Mutations in a minibinder and their predicted effects on a DUF1653 interface

The target is a DUF1653 domain-containing protein from Lachnospiraceae.

Target sequence: MNRRKPGKGEVYRHFRGKLYRILHIAVWTENGGEMVVFRPNDDTNEEGKVYVSLLEQFLSPVDKEKYPDADQEYRFELVREDTQEKTKRPDRERAEGKSPEELILAFLDLKDNEERIEFLQKHRSEMSDRFLTAASESLEFVENAETMEERYAGLLRFLRTKVKYESRRLR

Starting minibinder sequence: SNYPGDDAVDEVEILALKYRKIKGRHYVEINLEDKGRLMGLTVELDSEFEAMELMDELDSILDPETYEKVFNSIEYIDN

The two are predicted to dock like this:
């Protein structure tokens, strides 16, 4: 029937009317059961709430004996497919869009690998192949990944490994 | 039942986030408390980048001290 797993970014309506956005399917380590991880889909993200549900319970019908007037067949019904479009305002909440050259220069001026990691994470939405090439060359990091996403992850992993090694030297 | 088999949707308390790379596969582990029960969840992602995106989204919910723990909980198990 309509029993497919919820997908990341999809919006579901609980039968009591509230909307939720799917973060991911997870596996409950203790027993291997699948869980749905989700959060409210409204603009109240200051509440900082995360919810989990067993997948089979998430997909289960409303108990019509307990809720005979419910106007949904299922406890959660899909309202909107993945809405993580590029409407994510790329730089409204952050520093205004620095040019790649400005980002490269700022990165090259950092002297601390922990600062480099923080910089990469802070400017994640402003990453480019040009930036990643310059940053990688400055650190003598060699990566054969083809996508910008893989290149970014590789650079982060490289730096995190170096920080871990540096911390052990301090002990 | 209060949750998840009832009409209520109750929040959980995230206690820790951890990234692990094991034999080329990428995982985010979420340790949480649900009504006094400690639970571990594992999410497998296609890349470290996607794992970091999930960590960042969950971190936007957590306070700064938890964000620092996320950085300290990264493990690479390549062999």
């Amino acid at each position: 029937m309509n029993r497919r797993k919820p997908g990341k970014g999809e919006v579901y309506r609980h039968f009591r009317g509230k909307l939720y956005r799917i973060l991911h399917i997870a596996v409950w380590t203790e027993n291997g059961g699948e869980m749905v991880v989700f959060r409210p889909n409204d603009d109240t993200n200051e509440e900082g709430k995360v919810y989990v549900s067993l997948l089979e319970q998430f997909l289960s019908p409303v108990d019509k004996e307990k809720y005979p007037d419910a106007d949904q067949e299922y406890r959660f019904e899909l309202v909107r497919e993945d809405t993580q479009e590029k409407t994510k305002r790329p730089d409204r909440e952050r520093a205004e869009g620095k040019s790649p050259e400005e980002l490269i220069l700022a990165f090259l001026d950092l002297k601390d690998n922990e600062e480099r990691i923080e910089f990469l994470q802070k400017h994640r939405s402003e990453m480019s192949d040009r930036f990643l090439t310059a940053a990688s060359e400055s650190l003598e990091f060699v990566e054969n990944a083809e996508t910008m996403e893989e290149r970014y992850a590789g650079l982060l992993r490289f730096l995190r490994t170096k920080v871990k090694y540096e911390s052990r030297r301090l002990r | 039942s209060n949750y998840p088999g009832d009409d209520a949707v109750d929040e959980v308390e995230i206690l820790a986030l951890k990234y692990r790379k094991i034999k080329g596969r990428h995982y985010v582990e979420i340790n949480l408390e649900d009504k006094g029960r400690l639970m571990g969840l594992t999410v497998e992602l296609d890349s470290e980048f996607e794992a970091m995106e999930l960590m960042d989204e969950l971190d936007s919910i957590l306070d700064p001290e938890t964000y620092e723990k996320v950085f300290n909980s990264i493990e690479y198990i390549d062999n």

All structures and outcomes here are computed predictions, not measurements, and real binding may differ.

The first variant puts D7I into a binder loop and ranks about level with the starting design, which remains the baseline, the best design so far. Binder D7 rests against target Y67, whereas isoleucine finds no stable partner. Nearby, binder A8 gains contact with target Q57, and binder V9 loses target H14 and Y20.

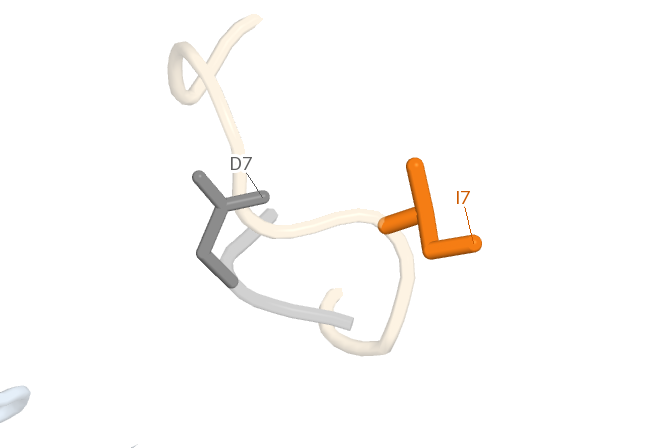
D7I, with the old side chain in gray and the new in orange; target residues, blue in close-ups, are too distant to appear here. Throughout, dashed lines are the polar contacts of just the one model drawn; the description keeps to bonds found in a majority of the models.

Combining L41F with I61H is predicted to be very harmful. In the baseline, binder strand residue L41 lies against target A26 and W28, and binder helix residue I61 against target R39, G48 and V50. The variant cannot be placed reliably on the target. Either ring may fit its site poorly, but neither mutation can be blamed alone.

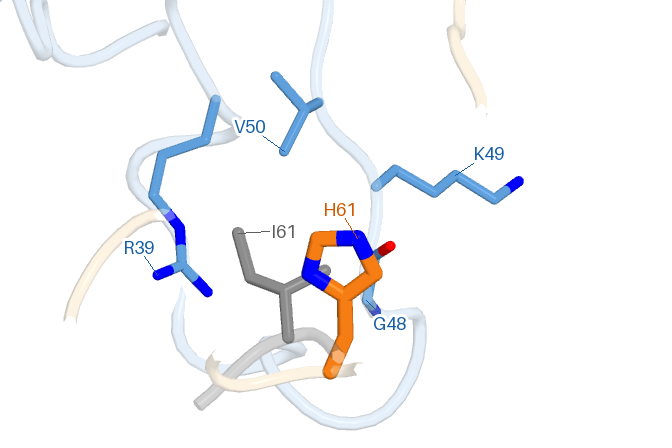
I61H, overlaid on the earlier pose, with target R39, G48, K49 and V50.

E53S, in the binder's first helix, is predicted to be harmless and is not retained. The glutamate only grazes target K8, and serine makes no lasting contact, so there is probably little to lose.

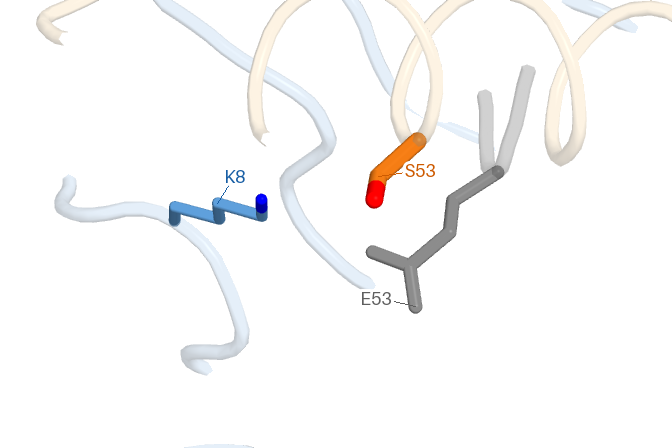
E53S beside target K8.

With D10L, the binder is predicted to bind much more tightly, and this variant becomes the baseline. The loop aspartate hardly reaches target Y51. Leucine instead packs against V52 in a target strand, and the two backbones form a hydrogen bond. The pose shifts, adding hydrogen bonds from the binder's P4 backbone and D6 to target R16 and H14, respectively, while binder V9 leaves target H14 and Y20. Leucine adopts an extended conformation more readily than aspartate, which plausibly helps the loop pair with the target strand.

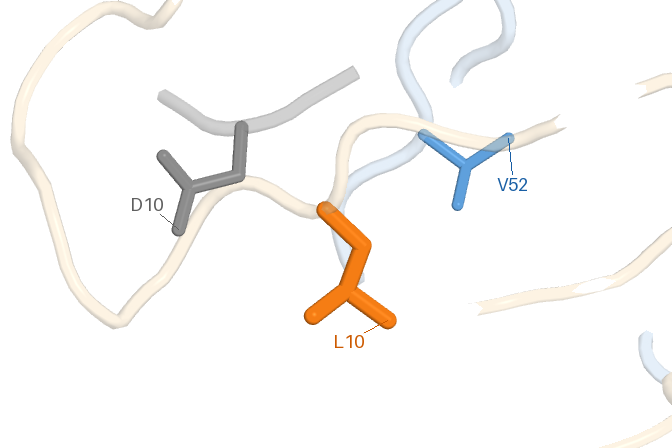
D10L beside target V52.

D46K with F71Y leaves the ranking essentially unchanged, and the baseline stands. Neither the loop position 46 nor the strand position 71 holds a steady target contact before or after mutation, although binder E53 gains a salt bridge to target K8.

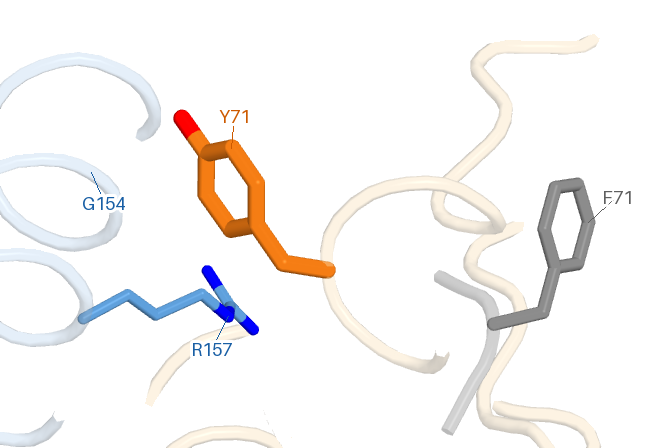
F71Y with target G154 and R157.

The pair D59Q and S73D is neutral by the score and is set aside. Binder D59 brushes target K164, whereas glutamine has no stable contact. The new aspartate in the binder's fourth strand forms a salt bridge with that same lysine, to no evident benefit.

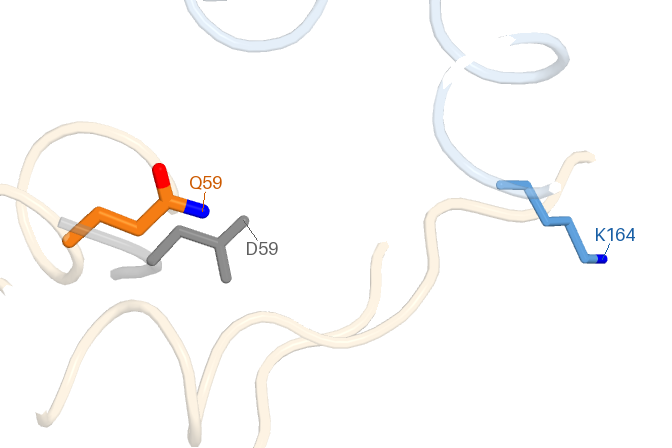
D59Q near target K164.

L10N ranks worse than the baseline, so leucine stays. Asparagine only skims target V50, Y51 and V52, losing both the packing and the backbone hydrogen bond with V52. The pose shifts, and binder P4 and D6 lose their bonds to target R16 and H14. Asparagine resembles aspartate in shape and in its low preference for strands, which suggests that charge alone does not explain the poor showing of D10.

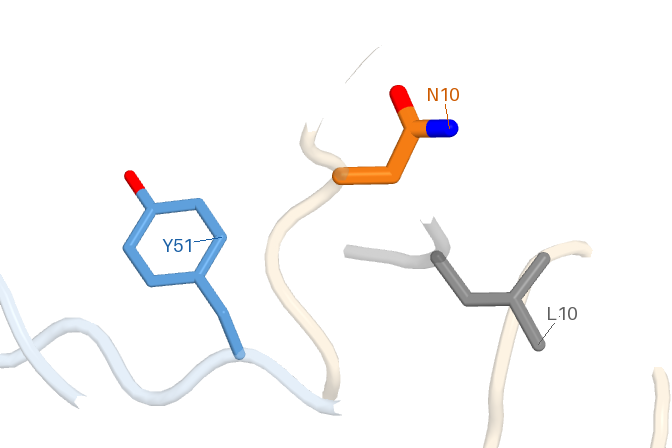
L10N beside target Y51.

Together, Y3F and G40S are predicted to be harmless, but do not displace the baseline. Binder Y3 has only a marginal contact with target Y51, while phenylalanine settles among the rings of target H14, Y20 and Y51. Serine, in the binder's third strand, keeps glycine's backbone hydrogen bonds to target T29 and also packs against it. The pose shifts, and the added contacts bring no clear gain.

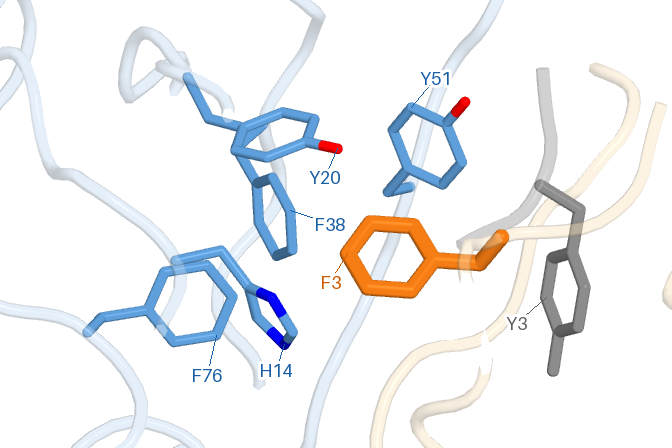
Y3F with target H14, Y20, F38, Y51 and F76.

Shortening a helix side chain through I61V makes little difference by the score, and isoleucine is kept. Binder I61 contacts target R39 and V50 and shares a backbone hydrogen bond with target G48. Valine packs against G48 and V50 in a shifted pose, while binder S60 bonds to R39. Either branched aliphatic residue seems adequate here.

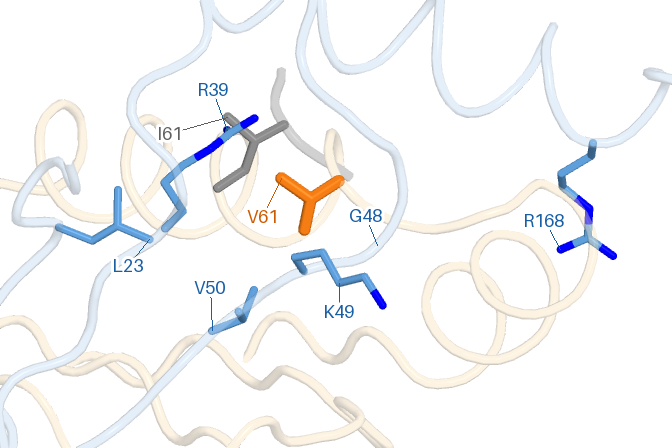
I61V with target L23, R39, G48, K49, V50 and R168.

A variant carrying L10H and G40Y ranks alongside the baseline without replacing it. Like leucine, histidine packs against target V52 and bonds to its backbone, and tyrosine preserves the backbone bonds to target T29. As the pose shifts, binder Y3 meets target W28, M35 and V52, while binder P4 and D6 lose their bonds to target R16 and H14. The comparison with L10N suggests that pairing with V52 matters more than leucine itself, although the second mutation limits that inference.

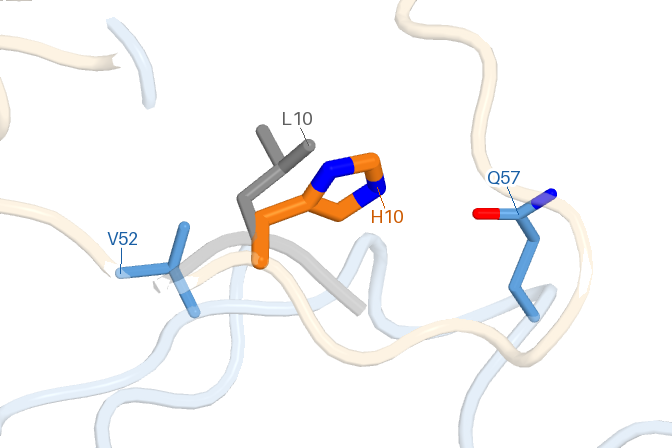
L10H with target V52 and Q57.

The charge reversal E48R is predicted neither to improve nor to impair binding, and is not adopted. The glutamate, in the binder's first helix, lies at the fringe of target E149 and A153. Arginine packs against target E149 and E150 and forms a salt bridge with the latter. Such charge pairs often gain little because both partners must shed water, which may apply here.

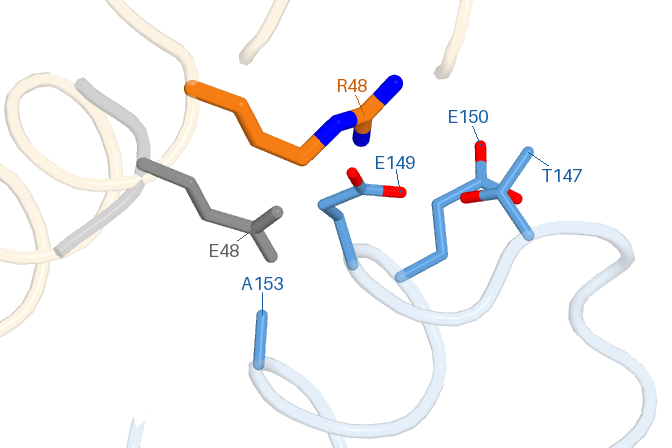
E48R with target T147, E149, E150 and A153.

When T42M is combined with M52D, the ranking hardly moves and the baseline holds. Methionine keeps threonine's backbone hydrogen bond with target V27 and adds contact with target T29. In the binder's first helix, aspartate turns a glancing contact with target R160 into a salt bridge. Losses elsewhere, including the salt bridge from binder E57 to target K8, may offset these additions.

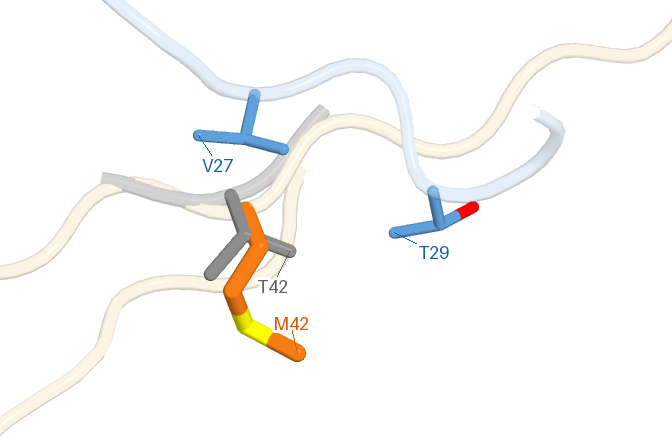
T42M with target V27 and T29.

K21Y with Y76S is about equal to the baseline by the score and is not carried forward. Both positions lie in binder strands, and neither engages the target steadily with its old or new side chain. The pose shifts, with binder E53 replacing E57 as the partner of target K8.

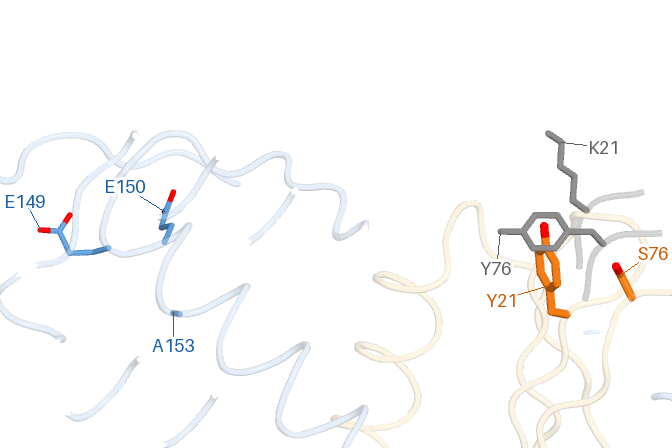
Y76S and K21Y, with target E149, E150 and A153.

L41P is predicted to impair binding severely and is discarded. Proline still touches the same target residues as leucine, A26, W28 and M35. However, the pose shifts, binder G40 loses its backbone hydrogen bonds to target T29, and binder M39 parts from target M35. Proline's ring constrains the backbone and probably distorts the strand, breaking the pairing next door.

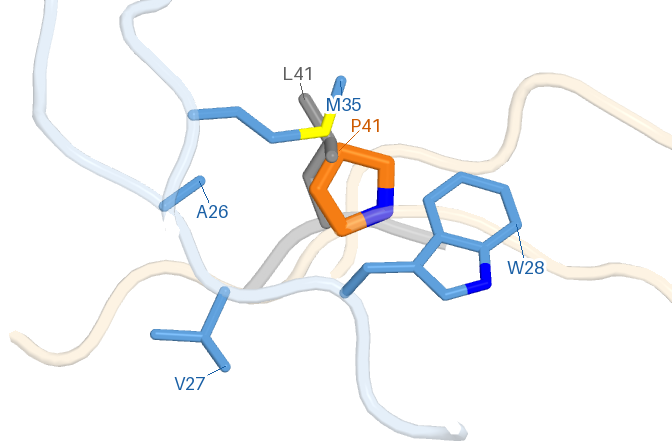
L41P with target A26, V27, W28 and M35.

Introducing D7P and G40T gives a variant that is superior by the score, and both mutations are kept. Binder D7 only grazes target K66 and Y67, and proline likewise barely reaches Y67. Threonine retains the backbone bonds to target T29, packs against it and adds a backbone hydrogen bond involving target E30. In the shifted pose, binder T42 also bonds to T29, and binder E48 meets target F158 and K162, although binder P4 and I74 lose target R16 and R157. Threonine may steady the strand and proline may stiffen the loop, but their contributions cannot be separated.

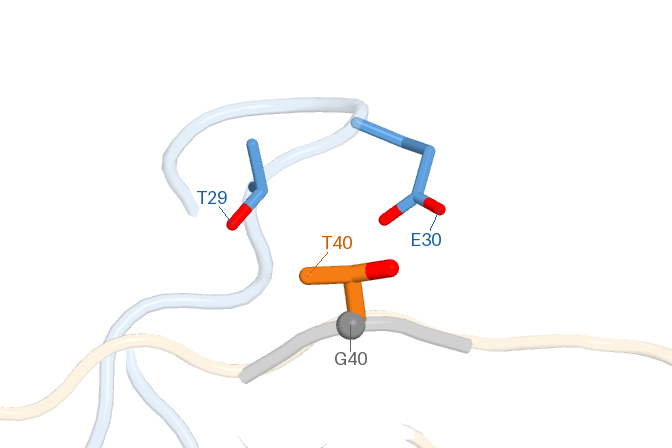
G40T with target T29 and E30.

The best design overall carries D7P, D10L and G40T. It ranks far better than the start, and its interface is predicted with confidence.

Its sequence is: SNYPGDPAVLEVEILALKYRKIKGRHYVEINLEDKGRLMTLTVELDSEFEAMELMDELDSILDPETYEKVFNSIEYIDN

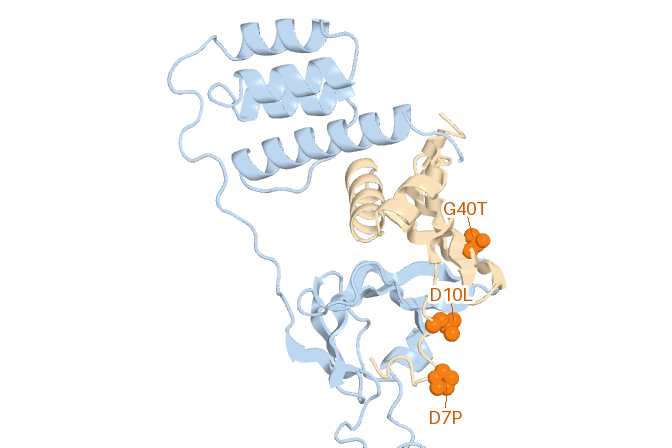
The whole complex, with the target in pale blue, the binder in pale orange and side chains that differ from the start as orange spheres.

The predictions favor a binder that pairs its backbone with two stretches of this target. In the first, binder L10 and V12 bond to target V52 and V50, supported by binder V9 against target F38, Y51 and F76 and by a salt bridge from binder E11 to target K49. Position 10 needs a side chain compatible with this pairing: leucine serves, as apparently does histidine, while aspartate and asparagine are best avoided.

In the second, binder positions 40 and 42 bond to target T29 and V27, with binder L41 covering target A26, W28 and M35. The flanking positions accept varied side chains, and threonine at 40 is favored in combination with proline at 7. Position 41 is best left as leucine, and position 61 as isoleucine or valine against target V50. Proline at 41 is strongly disfavored, as is phenylalanine there together with histidine at 61.

Beyond these stretches, the hydrophobic binder residues F49, M52 and M55 cover the target helix around F158 and Y165, though M52 can be replaced without evident cost alongside T42M. Variants that add salt bridges in this region rank no better, so the predictions favor securing the backbone pairing over adding charge pairs.